# Tuning a minibinder against the small subunit of exodeoxyribonuclease 7

The target is the exodeoxyribonuclease 7 small subunit from Lachnospiraceae, or possibly one domain of it: MIMDKEMSIEEAMQELTAVMEQLEEPSRPLEDSFTLYTRGMELVKLCNEKIDMVEKKLIVLNNEDPVR

The starting design is a helical minibinder of 94 residues: QERKKKEEEERKKEIEREIKIIIRMLRRLRKLLEQLIERLSRVVAREAKKLKKAFPGEHGGGEDEEIQKIFRKFLKMAALIEEKIEEKISRAAQ

Predicted complex (target, then binder):
Amino acid sequence: MIMDKEMSIEEAMQELTAVMEQLEEPSRPLEDSFTLYTRGMELVKLCNEKIDMVEKKLIVLNNEDPVR
Amino acid sequence: QERKKKEEEERKKEIEREIKIIIRMLRRLRKLLEQLIERLSRVVAREAKKLKKAFPGEHGGGEDEEIQKIFRKFLKMAALIEEKIEEKISRAAQ
């Protein structure tokens, strides 16, 4: 499990919003901005993966048939 | 069986409601990704302006070009993720 293992989609979106607010800081060094961006992309990827897992469960439940 | 058909219909309605929730979340996620890219673009433009002001004779090959190359790499990563999100929205809407 990675450090984000229990983060909900809603918590991840809240942190992403905070990342975007931090990116507005005008005195922030460019290297720190790239680190924040990387974290933001990780949060987007995490959200996408969690939604993918829910979608896969729905597809299985929708297609699950005792015959198959 | 009437009871079994009724239960299946209720289950399908629940799945449809969950799919609608997923679509809304995917659309919000796409919007947040677009906002993230836009903000990074502004940061990159601001840094490029600082470099141009500090080194006015430097065009087309300096540190500004390296910053833009790094930014383009992030844009490619974001485009791939956005494409995957869009495919899920399209699939879920069917």

The site is mostly helical. It combines nonpolar target residues, including Met13, Met20, Phe34, Met41, Val44 and Leu58, with polar ones such as Glu24, Asn48, Asp52 and Glu55. All structures and binding effects here are computed estimates, untested by experiment.

Every replacement is made in the binder, on the best design so far. The starting design has no reliably modeled position on the target, so its residues cannot be assigned contacts.

## 1. Positions 36 and 46

This mutant has methionine in place of Leu36 and tyrosine in place of Arg46, both in the first helix. Predicted binding is down against the starting design. No dependable pose emerges, and the added flexibility at 36 cannot be separated from the lost charge at 46.

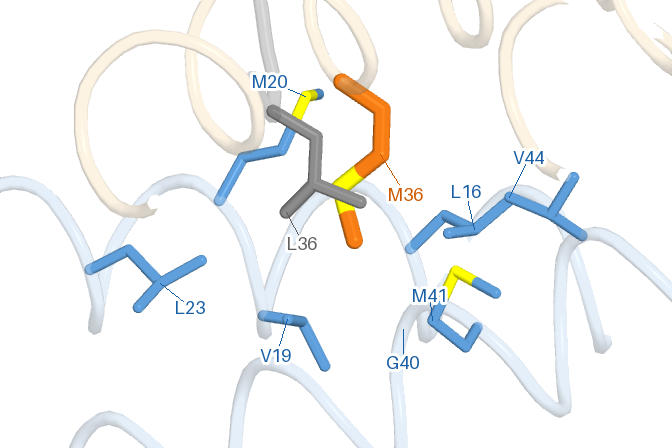
Methionine in place of Leu36 with target Met20, Met41 and Val44; close-ups show the old side chain gray, the new one orange and target residues blue. Only one of the repeated predictions is pictured each time, with dashes for its possible hydrogen bonds; the discussion ignores those that don't recur across predictions.

## 2. Position 36

Isoleucine in place of Leu36, on its own, seems to diminish predicted affinity. Placement stays uncertain. Isoleucine is the same size as leucine but branches nearer the backbone, which suits a helix less well and may account for the loss.

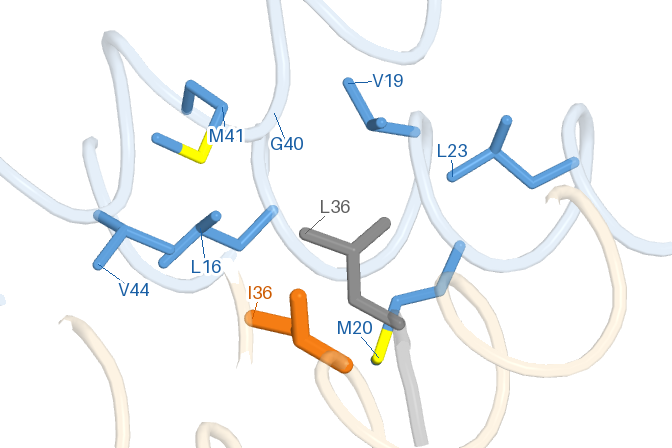
Isoleucine in place of Leu36, with target Leu16, Met20 and Met41.

## 3. Positions 11 and 29

The first helix takes methionine in place of Arg11 and tyrosine in place of Leu29. Put simply, the pair is expected to make the binder stick less tightly. One removes a charge and the other adds a bulky ring, but no trustworthy contacts show which matters.

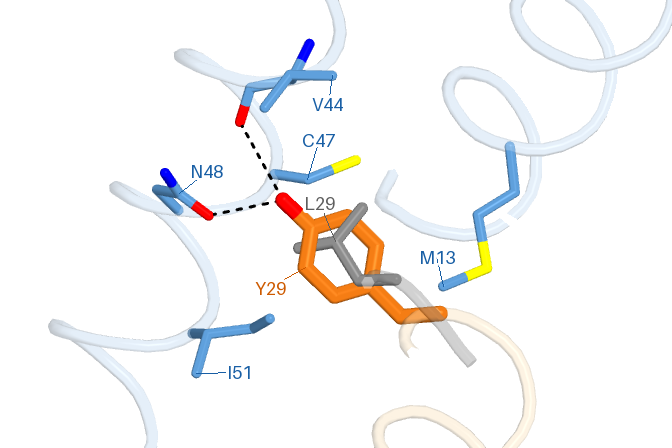
Tyrosine in place of Leu29, with target Met13, Val44 and Asn48.

## 4. Positions 35 and 85

Two changes are made: tryptophan in place of Gln35 in the first helix, and glutamine in place of Ile85 in the second. The predicted outcome is a decline in binding. The pose is unresolved. A polar amide at 85 could loosen the binder's own packing, though the tryptophan may equally be responsible.

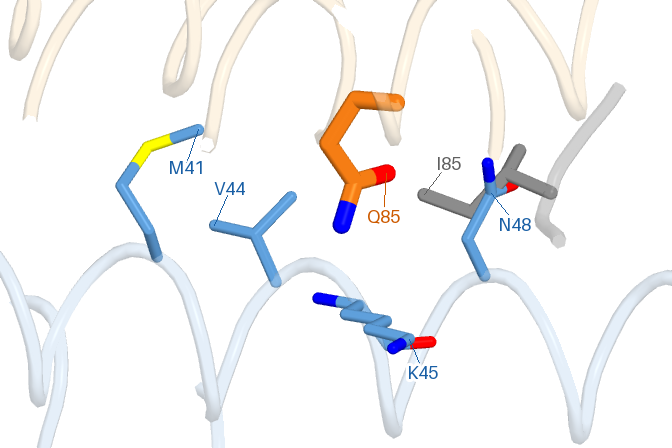
Glutamine in place of Ile85, with target Met41, Val44 and Asn48 and the old binder overlaid on the new pose.

## 5. Positions 28 and 32

Phenylalanine in place of Arg28 and isoleucine in place of Leu32 sit one turn apart in the first helix. Together they weaken modeled binding. The added nonpolar surface yields no settled interface, and neither replacement can be singled out.

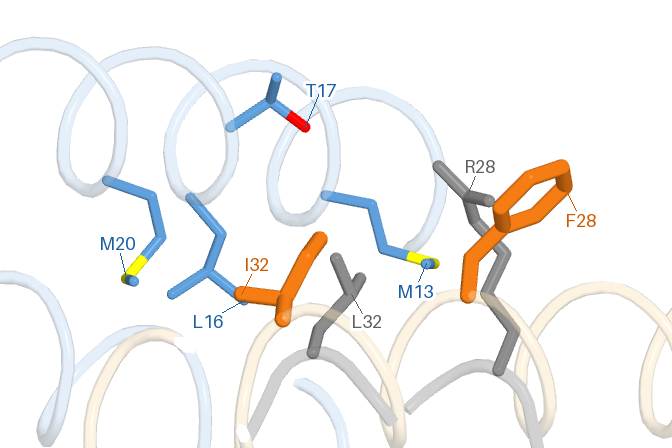
Phenylalanine in place of Arg28 and isoleucine in place of Leu32, with target Met13, Leu16 and Met20.

## 6. Position 39

With tyrosine in place of Arg39 in the first helix, predicted affinity falls. No partner can be assigned with confidence. Tyrosine can still form hydrogen bonds, so the missing positive charge is one possible cause.

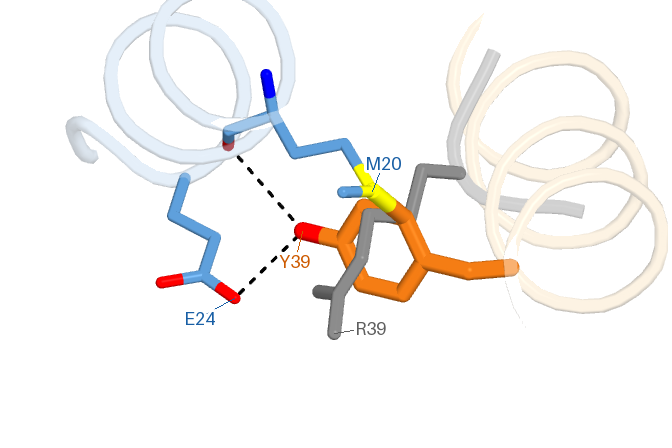
Tyrosine in place of Arg39, with target Met20 and Glu24 and the old binder overlaid on the new pose.

## 7. Positions 11 and 39

Phenylalanine in place of Arg11 comes with glutamate in place of Arg39. Computed binding is down against the best design so far. The pose remains doubtful, but the target is acidic overall, so making the binder less positive may be unhelpful.

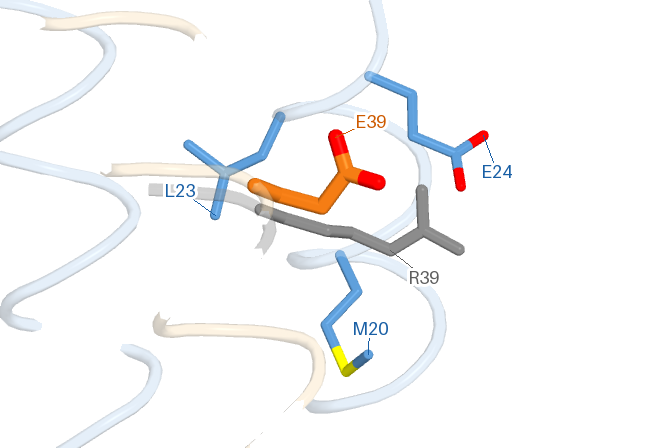
Glutamate in place of Arg39, with target Met20, Leu23 and Glu24.

## 8. Positions 29 and 92

Lysine in place of Leu29 is paired with leucine in place of Ala92, near the end of the second helix. The combination seems to diminish modeled affinity. Burying a lysine is generally costly, but the placement is too uncertain to tell whether that happens here.

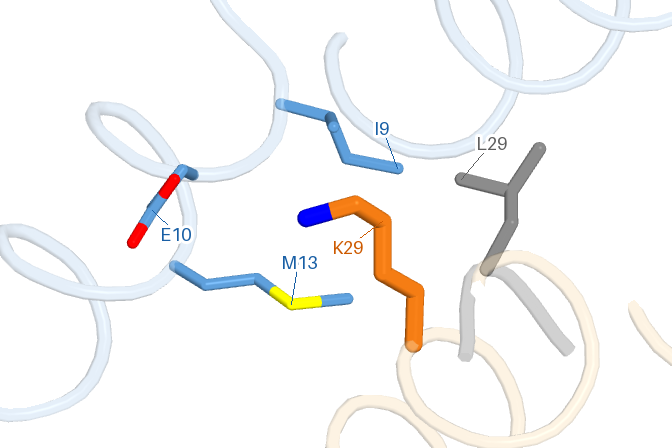
Lysine in place of Leu29, with target Ile9, Glu10 and Met13 and the old binder overlaid on the new pose.

## 9. Position 36

Glutamine in place of Leu36 puts an amide where there was only hydrocarbon. The binder is predicted to stick less tightly, again without a firm pose. Since methionine and isoleucine also fared poorly, leucine's shape may matter along with its nonpolar character.

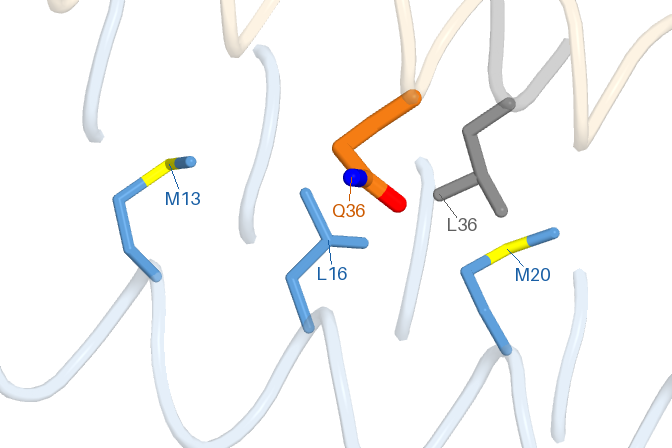
Glutamine in place of Leu36, with target Met13, Leu16 and Met20 and the old binder overlaid on the new pose.

## 10. Position 29

A single change is made: phenylalanine in place of Leu29. The computed result is a decline in binding. No reliable contacts explain it, though a rigid ring may fit less well than leucine even when both are nonpolar.

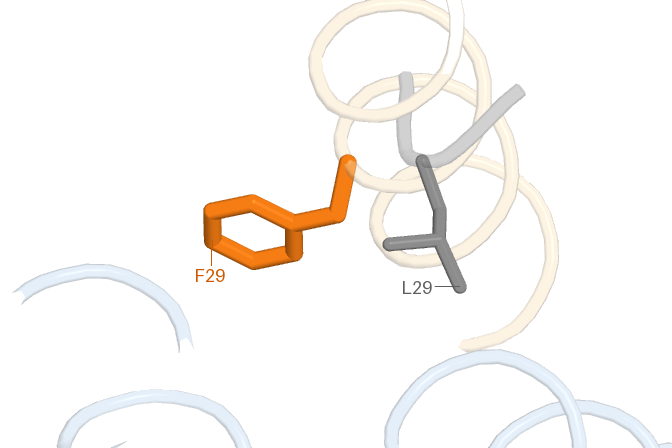
Phenylalanine in place of Leu29, with the old binder overlaid on the new pose and no target residue near enough to draw.

## 11. Positions 46 and 74

Tyrosine in place of Arg46, joined by isoleucine in place of Phe74 in the second helix, is predicted to weaken binding. The arrangement stays undefined. Tyr46 also appeared in mutant 1, so the smaller side chain at 74 need not be the cause.

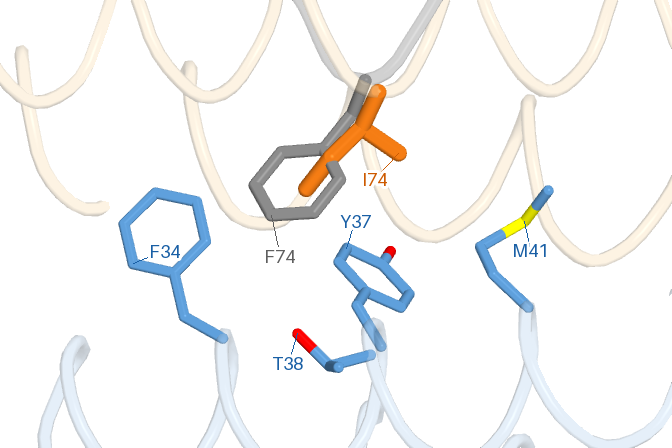
Isoleucine in place of Phe74, with target Phe34, Tyr37 and Met41.

## 12. Position 29

With serine in place of Leu29, expected affinity falls. The model offers no secure interface. Small and large substitutes have both lost ground here, suggesting a preference for leucine's intermediate size.

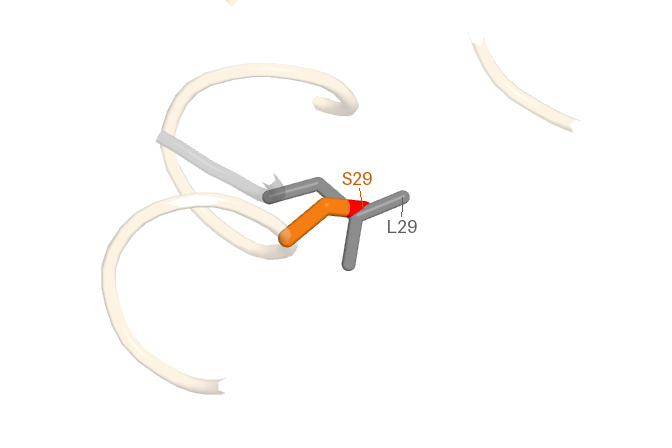
Serine in place of Leu29, with the old binder overlaid on the new pose and no target residue within drawing range.

## 13. Position 88

The second helix takes asparagine in place of Lys88, and predicted binding goes down against the best design so far. Contacts remain unknown. Asparagine is shorter, uncharged and a poorer helix former, any of which could contribute.

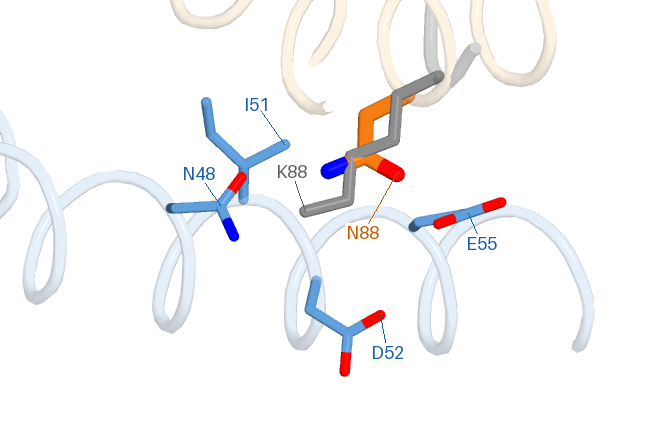
Asparagine in place of Lys88, with target Asn48, Asp52 and Glu55.

## 14. Positions 25 and 29

Serine in place of Met25 and valine in place of Leu29 shrink neighboring side chains on the first helix. They seem to diminish computed affinity. Lost packing surface is a plausible reason, although there is no convincing pose to confirm it.

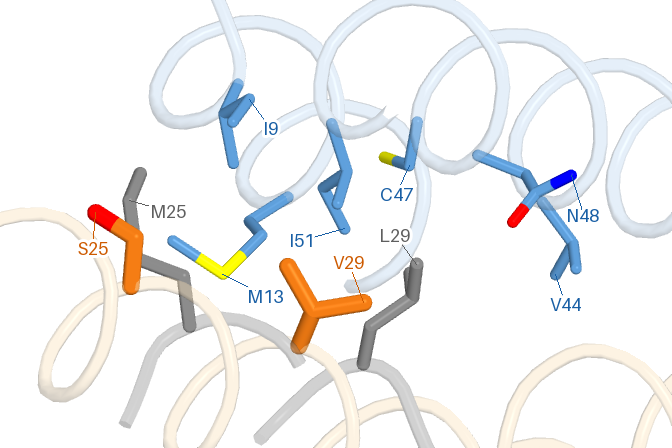
Serine in place of Met25 and valine in place of Leu29, with target Ile9, Met13 and Val44.

## 15. Positions 36 and 88

Phenylalanine in place of Leu36 and aspartate in place of Lys88 are expected to make the binder stick less tightly. Its position is still unclear. Both residues have tolerated replacement poorly before, so either the ring or the reversed charge could be at fault.

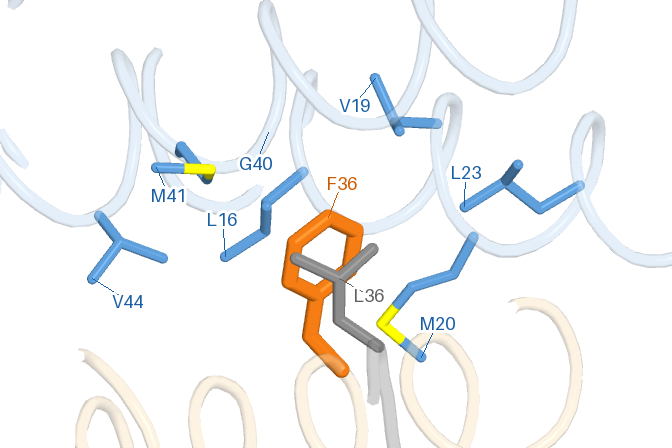
Phenylalanine in place of Leu36, with target Met20, Gly40 and Met41.

## 16. Position 35

The change is methionine in place of Gln35, a nonpolar side chain of similar length. The modeled outcome is a decline in binding. With no stable placement, the structure offers no explanation.

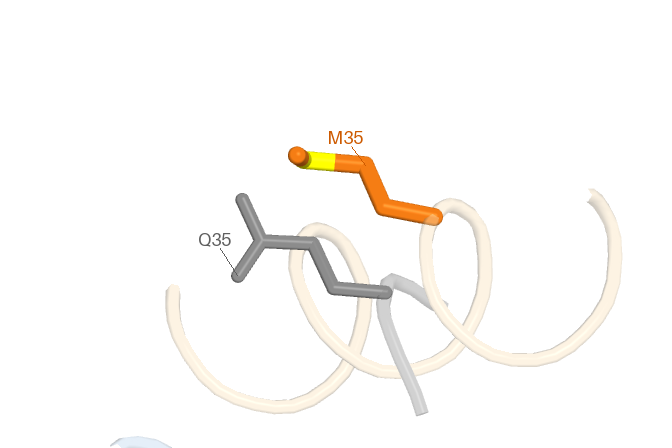
Methionine in place of Gln35, with the old binder overlaid on the new pose and no target residue close enough to show.

## 17. Positions 71 and 84

Leucine in place of Phe71 and serine in place of Lys84 both lie in the second helix. Together they improve predicted binding greatly, and this mutant becomes the best design so far.

The binder now has a well-defined pose. Its Ser84 forms a hydrogen bond with target Asn48, while Leu71 makes no consistent contact with the target. The short serine may let the helix approach more closely, and the leucine may alter packing within the binder. Neither is tried alone, so the gain belongs to the pair, and both are carried forward.

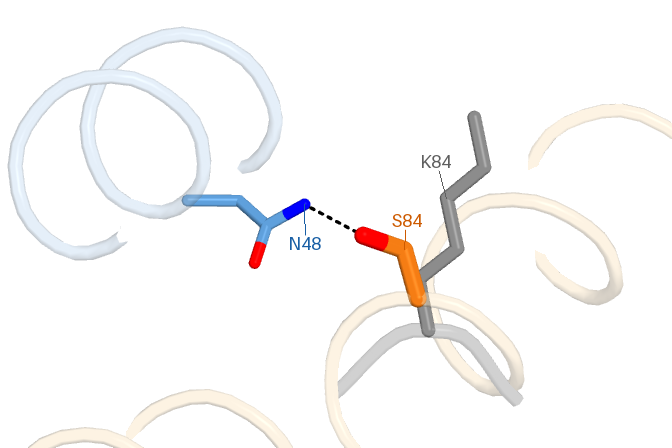
Serine in place of Lys84, with target Asn48.

## 18. Positions 18 and 39

This mutant has aspartate in place of Glu18 and phenylalanine in place of Arg39, both in the first helix. Beforehand, binder Glu18 rests against target Leu58. Binder Arg39 lies against target Met20 and Glu24, donating a hydrogen bond to the Met20 backbone and forming a salt bridge with Glu24. With these replacements, predicted affinity falls sharply, and mutant 17 remains the best design so far.

Asp18 still touches Leu58, and Phe39 still meets Met20 and Glu24, but the ring can supply neither the hydrogen bond nor the salt bridge. Farther away, binder Ile19 loses target Leu58, and binder Arg91 loses its salt bridge with target Asp52 and its contact with Ile59. Removing the arginine may unsettle the whole interface, consistent with mutants 6 and 7, though Asp18 could share the blame.

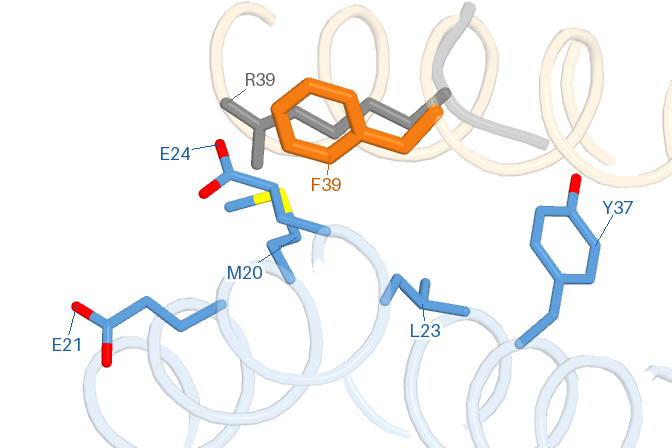
Phenylalanine in place of Arg39, with target Met20, Glu24 and Tyr37.

## 19. Position 81

The replacement is leucine in place of Ile81, which sits in the second helix against target Lys45. Predicted binding is up against the best design so far, and the leucine is kept.

Leu81 retains the Lys45 contact and also reaches target Val44. Moving the branch one carbon outward probably brings a methyl group onto this nonpolar patch without adding bulk.

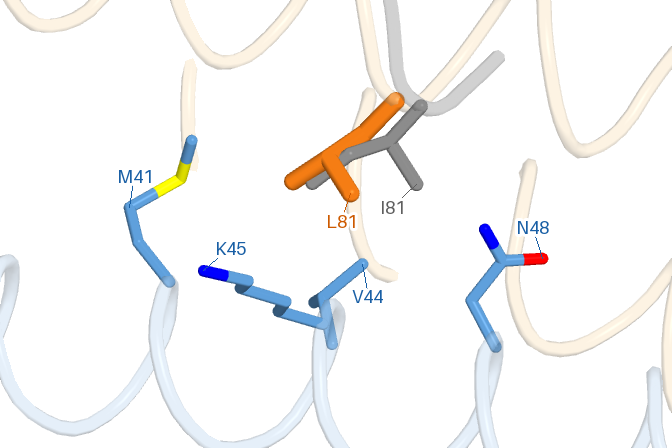
Leucine in place of Ile81, with target Met41, Val44 and Lys45.

## What the target wants

Mutant 19 is the best overall, with predicted binding far above the starting design's. It carries Leu71, Leu81 and Ser84: QERKKKEEEERKKEIEREIKIIIRMLRRLRKLLEQLIERLSRVVAREAKKLKKAFPGEHGGGEDEEIQKILRKFLKMAALLEESIEEKISRAAQ

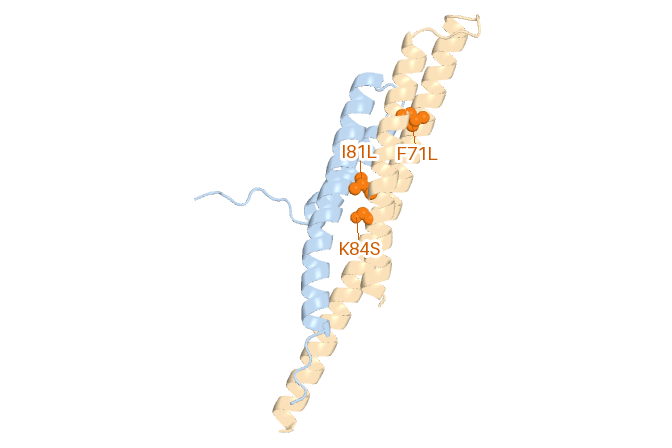
The final complex, with the target pale blue, the binder pale orange and side chains that differ from the start as orange spheres.

The predictions favor a long nonpolar face. On the binder's first helix, Ile15 and Ile19 cover target Leu61 and Leu58 respectively, and Ile22 and Leu26 meet target Ile51. Binder Leu29 sits against target Met13 and Val44, and binder Leu36 against target Met20, Tyr37, Gly40 and Met41. Binder Leu32, Leu33 and Leu40 extend this face. From the second helix, Phe74 and Met77 cover target Met41, while position 81 does better with leucine than isoleucine.

Polar contacts complete the modeled interface. Positive side chains suit binder positions 39, 88 and 91: Arg39 pairs with target Glu24, Lys88 with Asp52, and Arg91 with Asp52 and Glu55. Binder Ser84 and Lys88 form hydrogen bonds with target Asn48, and the small serine is favored in combination with Leu71.

The predictions argue against removing the positive charge at 39 or 88, and against replacing leucine at 29 or 36, even with another nonpolar residue. Most of that evidence comes from mutants without a reliable pose, often with paired replacements, so these cautions are tentative.